Biochemist: Which surface of the target does this 82-residue minibinder cover? The target is a signal transduction protein from Thiotrichales, or possibly one domain of it.

Target sequence: MQKSLHVKNYLNPKFVTLKPDQYIKDVIFVFNKQNIFGAPVMDNLGNLVGVLSGSDCIQAAIEGNFDQNSHLTVSDLMTRDVKTVDSNYSILFIAKEFMNSPYRFFPVMDDNRVIGIINRSDILRAISDAGSPLK

Starting binder: MSEEELFEAIRAMLGYFLRRSGSPEEAADRFERFVAELEAALRAGEPPSADGEVFAALESAEDFDRFLALAEELLKLVRNPN

Predicted structure:
């Protein structure tokens, strides 16, 4: 049976999440250990409140070699206007979103729940996957 | 051709190279050479040497130009997947 070329068939359901009050120095360790480019930020109620990228962390490190960077939190650096995608969107739609934006991943939503993330390498996997129509 | 049809044509070709190359960079290079050969054949009025059904849909110069534009954008993704 062939997979359809929709986000729900290529998302990553096991994904790292962050809390707004985590320190950036600890998050850098997590990103490095897990070899990831960023993560969604979830509050204690499970709401998606932001995204943090590795580039955000790198920028903070470049700007600050001072003690204040050791006290920065996720909420200090995170992007609050989060671009998300629906699990039923086509892979073509998401590929175009990646081409038209600097984002390295999107949180994937199903009925207002974050059910996974999708990144650029998932698009490559979908392109290389045999026999799946866009429909 | 619809944009979805163009994407499927690109996926058929680029996916072939992605599956049979040692790296995404090699696949991208091979796909680019293939497209250049296809363009040369179409300009010469010769039938393409590859899968004729996929390329028969690209008979119009407008559709082929749209194919090239989308292919170039997808190649950027292939070359920079991070």
């Amino acid at each position: 049976m062939q997979k359809s070329l929709h986000v729900k068939n290529y998302l990553n359901p096991k994904f790292v999440t962050l809390k707004p009050d985590q320190y950036i120095k600890d998050v850098i360790f997590v990103f490095n250990k897990q070899n990831i480019f960023g993560a969604p930020v979830m509050d204690n109620l499970g709401n998606l409140v932001g995204v943090l990228s590795g580039s955000d962390c790198i920028q903070a490190a470049i700007e600050g070699n001072f003690d204040q960077n050791s006290h920065l939190t996720v909420s200090d650096l995170m992007t609050r206007d989060v671009k998300t995608v629906d699990s039923n969107y086509s892979i073509l739609f998401i590929a175009k979103e990646f081409m038209n934006s600097p984002y390295r991943f999107f949180p994937v939503m199903d009925d207002n729940r974050v059910i996974g993330i999708i990144n650029r390498s998932d698009i490559l996997r979908a392109i290389s996957d045999a026999g799946s129509p866009l429909k | 051709m619809s944009e979805e049809e163009l994407f499927e044509a690109i996926r058929a070709m680029l996916g072939y190279f992605l599956r049979r190359s040692g790296s995404p960079e090699e696949a991208a290079d091979r796909f680019e050479r293939f497209v250049a050969e296809l363009e040369a054949a179409l300009r010469a009025g010769e039938p393409p040497s590859a899968d004729g059904e996929v390329f028969a849909a690209l008979e119009s110069a407008e559709d082929f130009d749209r194919f090239l534009a989308l292919a170039e954008e997808l190649l950027k993704l292939v070359r920079n997947p991070n």

Structural biologist: A largely hydrophobic patch on two target helices, one carrying Leu92, Ala95 and Met99, the other Leu124 and Ile127. The binder lays its first and third helices across it. All structures and outcomes here are computed predictions, not measurements.

Biochemist: Before I order R11M, L18Y and E73A, does that step hurt binding?

Structural biologist: Yes, predicted binding suffers, so the parent sequence stays. Binder Arg11 hydrogen-bonds to the target backbone at Asp129 and Ser132, which methionine's side chain cannot do. That may contribute, but the variant can't be placed reliably, leaving its contacts unknown.

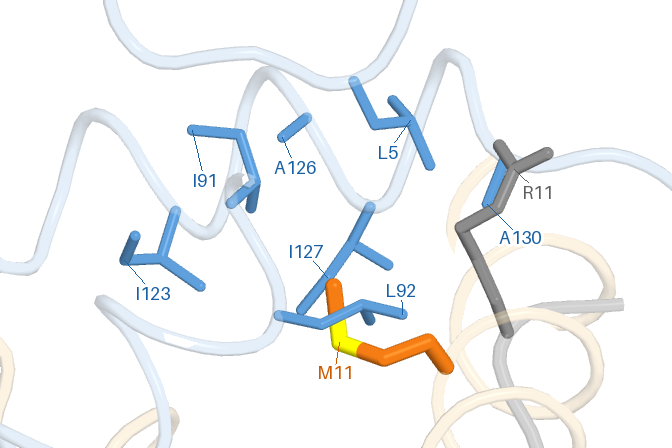
R11M near target Leu5, Ile127 and Ala130, with the old side chain gray, the new one orange and target residues blue. Only one of the repeated predictions is pictured each time, with dashes for its possible hydrogen bonds; only those that persist from model to model count as bonds in the text.

Biochemist: What happens when the binder carries I10L, P48V and A50V?

Structural biologist: Predicted binding stays about level, and the changes aren't kept. None of these positions consistently touches the target, before or after. Elsewhere, binder Asn82 gains a backbone hydrogen bond with target Arg104, while binder Arg11 loses target Ser132.

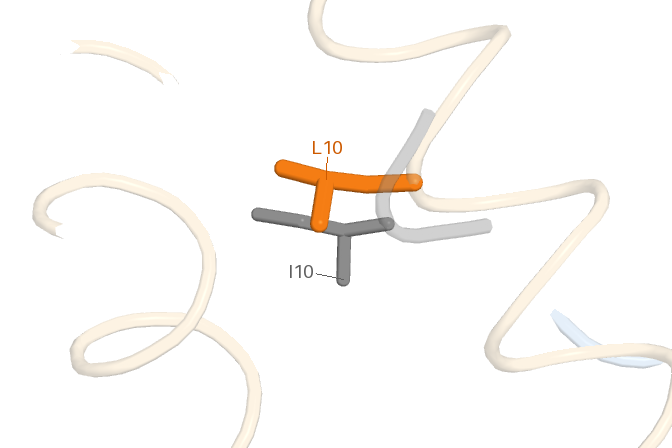
I10L, with no target residue close enough to draw.

Biochemist: Are L14K, L18Q and E73M expected to increase affinity?

Structural biologist: No, a large decrease is expected. Binder Leu14 and Leu18, in the first helix, both cover target Ile127. The variant has no dependable pose, but I suspect charged and polar replacements suit that greasy spot poorly.

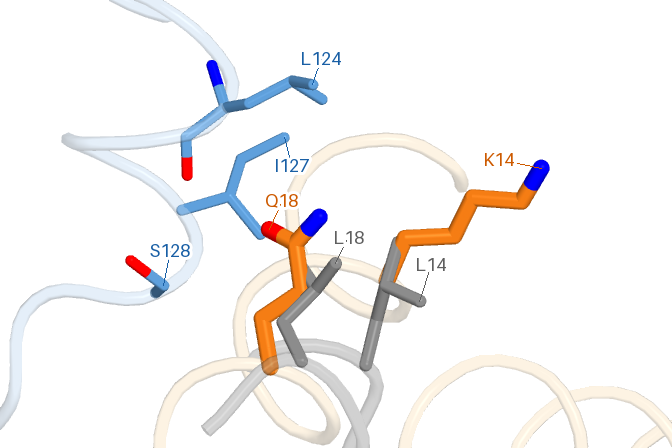
L18Q and L14K overlaid on the parent pose, beside target Leu124, Ile127 and Ser128.

Biochemist: If built, would a variant with E3I, E8K and V78A beat the parent sequence?

Structural biologist: Probably not; it is predicted to fall far short, with no clear placement. The changes remove the charge that binder Glu3 pairs with target Lys96, reverse a charge beside target Leu134, and shrink binder Val78 against target Leu124. Any of these could matter.

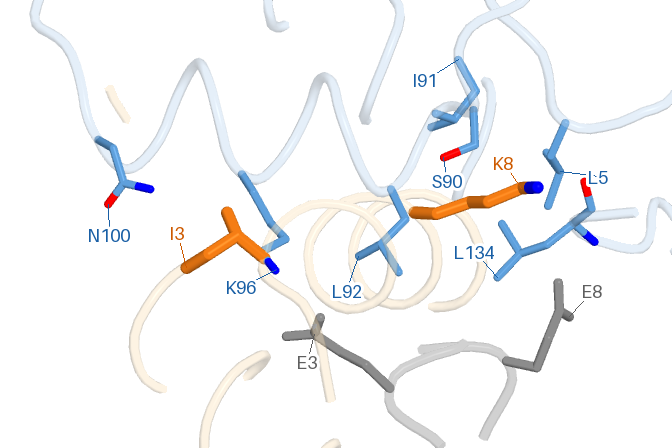
E3I and E8K overlaid on the parent pose, near target Leu92, Lys96 and Leu134.

Biochemist: Would E3D, R11K and L18V help or hurt the interaction?

Structural biologist: Hurt, and badly, in the prediction. Each keeps its chemical class but shortens a contacting side chain in the first helix. Lost reach toward target Lys96 or Ile127 is plausible, though the new pose is too uncertain to tell.

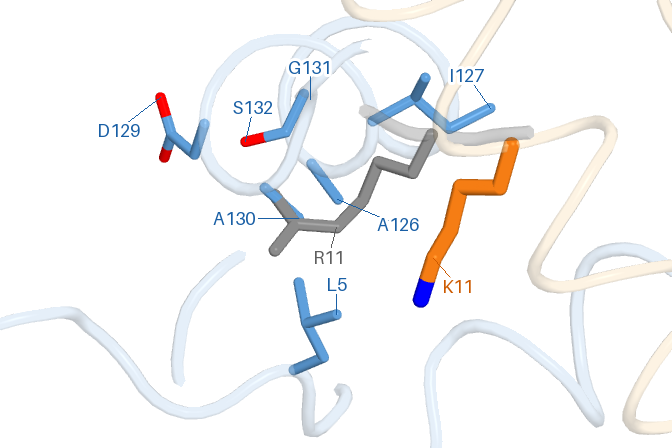
R11K beside target Leu5, Ile127, Asp129 and Ser132.

Biochemist: Do F7M and L74R hurt binding?

Structural biologist: Yes, modelled binding drops sharply. Binder Phe7 rests on target Leu92, and binder Leu74 on target Met99. Losing the ring or bringing charge into that nonpolar area could be costly, but there is no reliable complex to check.

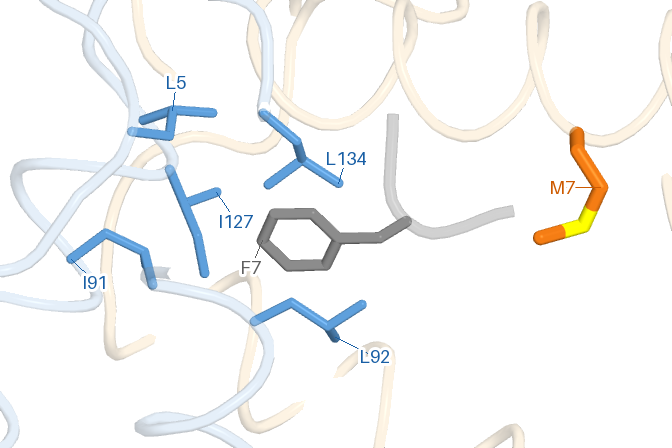
F7M overlaid on the parent pose, among target Leu5, Ile91, Leu92 and Ile127.

Biochemist: Before L18K and E73D go on the order sheet, do they weaken binding?

Structural biologist: Yes, greatly, by prediction, and the pose is unresolved. Lysine would put a charge where binder Leu18 meets target Ile127, while aspartate shortens the third-helix side chain touching target Met99. Either could spoil the packing.

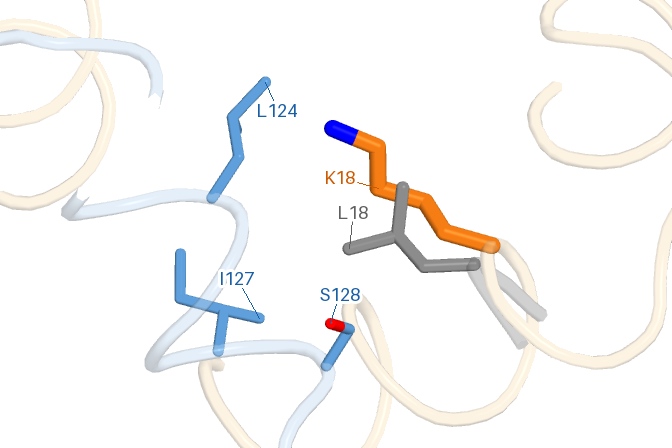
L18K overlaid on the parent pose, beside target Leu124, Ile127 and Ser128.

Biochemist: What happens with E8L, R19T and N82H?

Structural biologist: Predicted binding improves, and this becomes the parent sequence. Binder Leu8 grazes target Leu5, whereas the glutamate touched target Leu134. Binder Thr19 hydrogen-bonds to the target backbone at Gly131, where arginine used Ser128. The binder's terminal His82 keeps target Phe37 and adds a backbone hydrogen bond with target Arg104. Binder Arg11 loses its original hydrogen bonds, so the source of the gain is unclear.

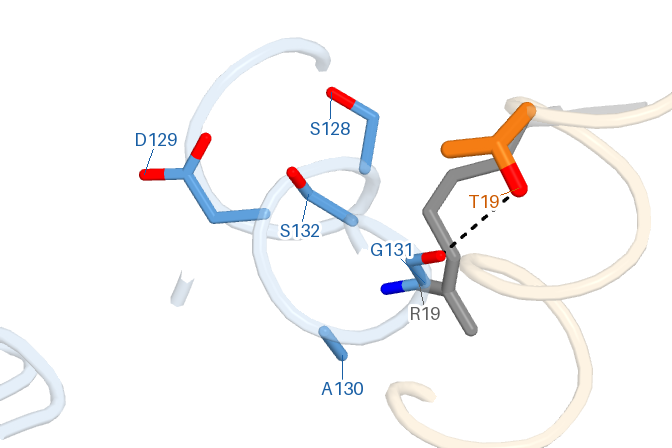
R19T near target Ser128, Ala130 and Gly131.

Biochemist: Should R11K and T19R raise affinity?

Structural biologist: Yes, an increase is expected, and both carry forward. Binder Lys11 still lies against target Leu5 and Ile127, but bonds to the backbone of target Asp129, where the parent's arginine uses Ala126. Binder Arg19 recovers its bond to the backbone of target Ser128, and binder Phe7 reaches target Ile127. R11K also appears in the unfavorable step with E3D and L18V, so a group's result can't be assigned to each member.

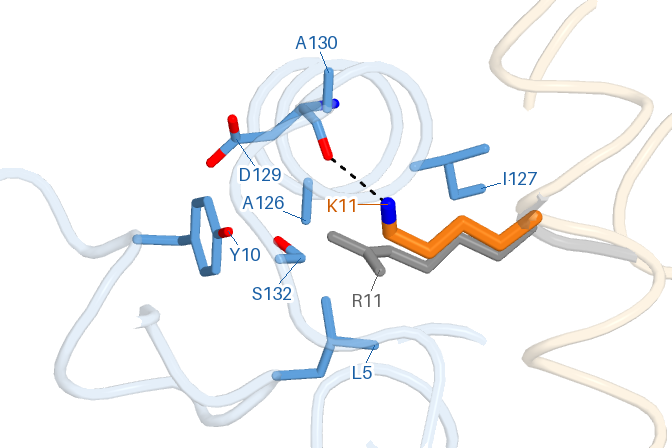
R11K near target Leu5, Ala126, Ile127 and Asp129.

Biochemist: Would a variant with P48V and H82N outperform the parent sequence?

Structural biologist: Most likely, the prediction says, so it takes over. Binder Val48, in a strand, makes no lasting target contact, and binder Asn82 meets target Phe37 and Arg104 just as histidine does. The contacts don't explain this gain.

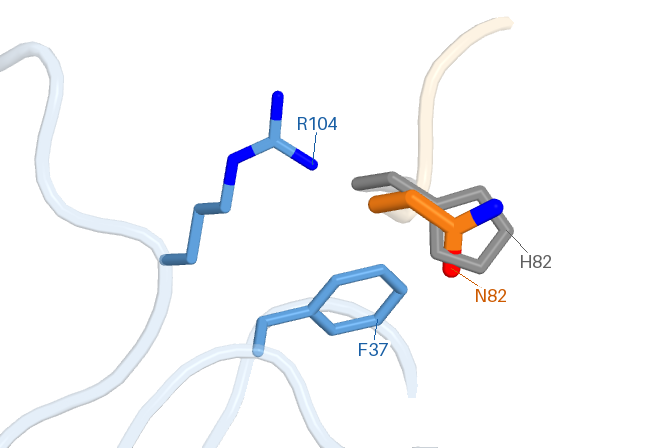
H82N beside target Phe37 and Arg104.

Biochemist: Would L18M, G22P and E72R help or hurt?

Structural biologist: Hurt, as modelled, so they aren't kept. Binder Met18 adds target Leu124 to leucine's contacts with target Ile127 and Ser128, and the other two positions stay off the interface. The loop proline or the third-helix charge reversal might disturb the binder itself, but the contacts show no cause.

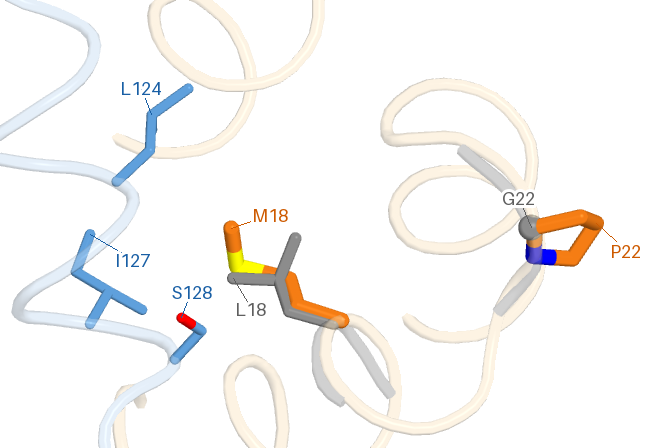
L18M and G22P, with target Leu124, Ile127 and Ser128.

Biochemist: Do F7L, K11M and N82Q impair binding?

Structural biologist: Yes, predicted binding weakens, and the binder shifts. Its residue 7 leaves target Leu5, Leu92 and Ile127 for Lys96. Binder Met11 lacks lysine's hydrogen bonds, and binder Gln82 only brushes the target. New contacts with target Ser132 apparently don't compensate.

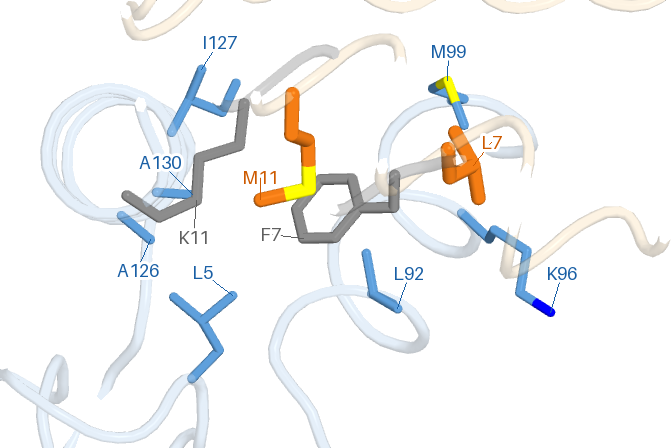
K11M and F7L near target Leu5, Leu92, Lys96 and Ile127.

Biochemist: Before I order F7L, L74F and N82Q, would binding suffer?

Structural biologist: Yes, a large loss is predicted. Binder Leu7 misses target Ile127, which the new Phe74 now touches from the third helix, and binder Pro81 leaves target Leu124. Binder Gln82 keeps asparagine's contacts, so I suspect the rearranged hydrophobic packing.

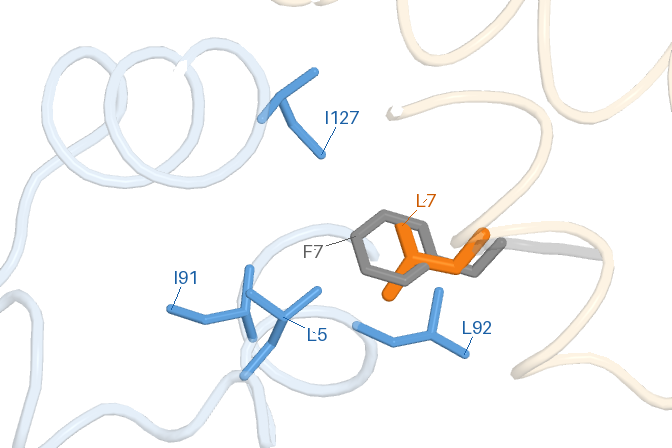
F7L among target Leu5, Ile91, Leu92 and Ile127.

Biochemist: What becomes of binding with R19W, E73F and N82H?

Structural biologist: It is expected to deteriorate severely, and no trustworthy pose emerges. Tryptophan may not reproduce binder Arg19's bond to the backbone of target Ser128, and phenylalanine might crowd target Met99. Both are guesses.

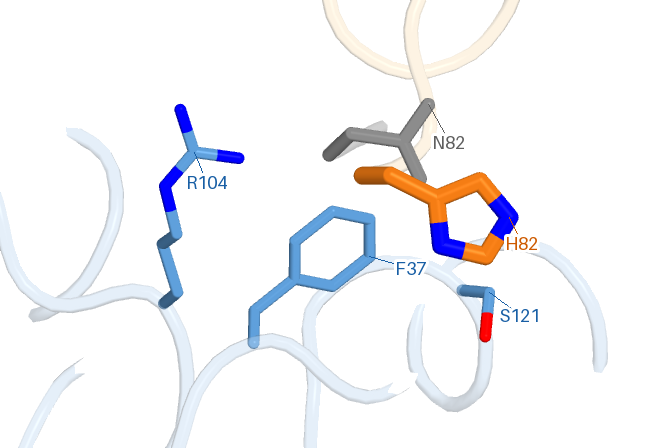
N82H near target Phe37, Arg104 and Ser121.

Biochemist: Are I10L, L18Y and N82Q expected to strengthen binding?

Structural biologist: No, a steep decrease is expected. Both steps containing L18Y leave the binder's placement uncertain, suggesting that a rigid, bulky ring fits poorly by target Ile127 and Ser128. Neither step isolates it, though.

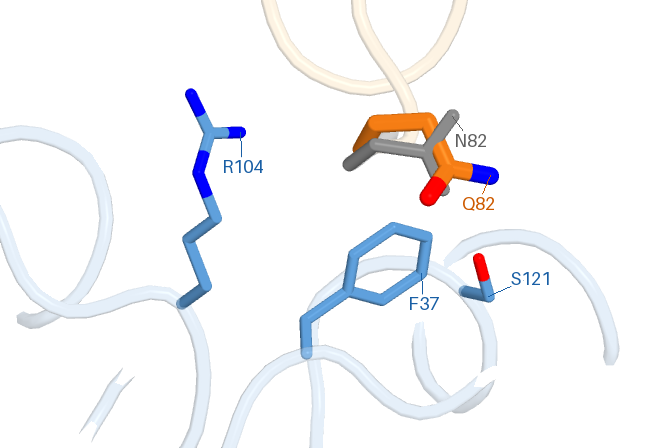
N82Q near target Phe37, Arg104 and Ser121.

Biochemist: Assuming it were built, would a variant with L18M, L38N and A69E beat the parent sequence?

Structural biologist: Most likely; it is predicted to bind better and becomes the parent. Binder Met18 again extends to target Leu124 while keeping Ile127 and Ser128, and binder Phe7 gains target Ile91. Binder positions 38 and 69, in the second and third helices, have no consistent target contact. Flexible methionine may suit this spot, but its opposite result alongside G22P and E72R suggests the accompanying changes matter.

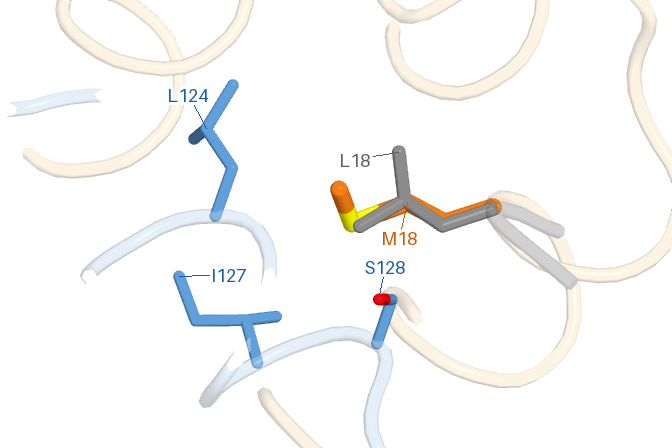
L18M beside target Leu124, Ile127 and Ser128.

Biochemist: Would K11I and L74M help or hurt?

Structural biologist: Hurt considerably, by prediction. Binder Ile11 loses lysine's contact with target Leu5 and its bond to the backbone of target Asp129. Binder Met74 engages target Met99 and Ile127, where leucine only skims the surface, but binder Phe7 loses target Leu5 and Ile127. As with L74F, residue 74 may be competing with residue 7 for space.

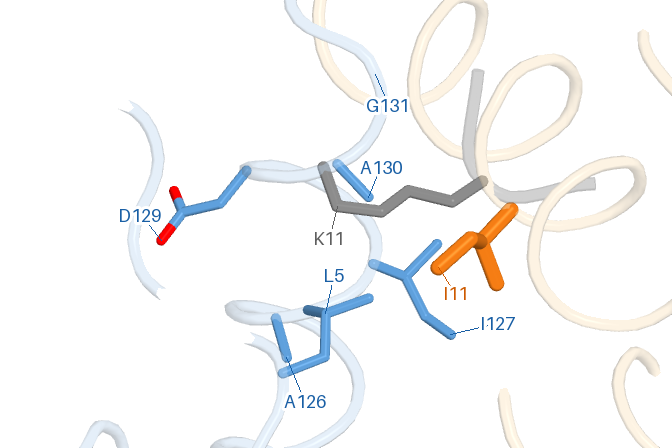
K11I near target Leu5, Ile127, Asp129 and Ala130.

Biochemist: Do M18I, R19V and N80Y hurt binding?

Structural biologist: Yes, computed binding is far weaker. Binder Ile18 loses target Leu124, and binder Val19 gives up the hydrogen bond to target Ser128, scarcely reaching it. Binder loop residue 80 only grazes target Arg120 either way. Short, beta-branched side chains probably lack the reach, and they are less favorable in helices.

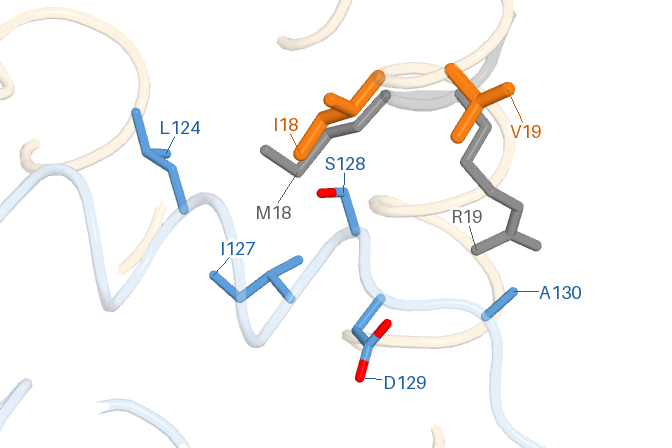
M18I and R19V beside target Leu124, Ile127, Ser128 and Ala130.

Biochemist: Which design comes out best overall?

Structural biologist: The parent sequence from the L18M, L38N and A69E step, which also retains E8L, R11K and P48V. It is predicted to bind far better than the start, with a confidently modelled interface.

Final binder: MSEEELFLAIKAMLGYFMRRSGSPEEAADRFERFVAENEAALRAGEPVSADGEVFAALESAEDFDRFLELAEELLKLVRNPN

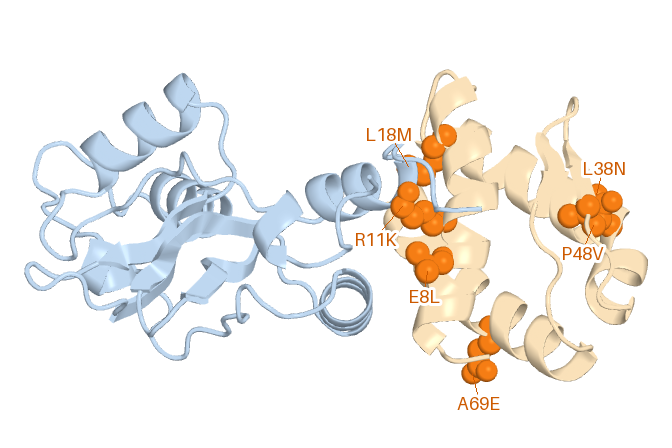
The whole final complex, with the target pale blue, the binder pale orange and side chains that differ from the start as orange spheres.

Biochemist: So what does this target want from a binder?

Structural biologist: The predictions favor a hydrophobic center with polar anchors around it. On the binder's first helix, aromatic Phe7 sits among target Leu5, Ile91, Leu92 and Ile127, while binder Leu14 and a methionine or leucine at 18 also cover target Ile127. On the other side, binder Leu77 meets target Ala95, Phe98 and Met99, binder Glu73 touches target Met99, and binder Val78 and Pro81 cover target Leu124.

At the edges, they favor long hydrogen-bond donors, binder Lys11 and Arg19, reaching the target backbone at Asp129 and Ser128, although threonine at 19 also finds a backbone partner. Binder Glu3 forms a salt bridge with target Lys96, and binder Asn82 makes a backbone hydrogen bond with target Arg104.

The predictions disfavor steps that put charge at binder positions 14, 18 or 74, polar, aromatic or beta-branched residues at 18, or nonpolar residues at 11 or 19. The same goes for steps replacing binder Glu3, Phe7, Glu73 or Leu74. Every step combines changes, so these preferences are inferences from recurring patterns.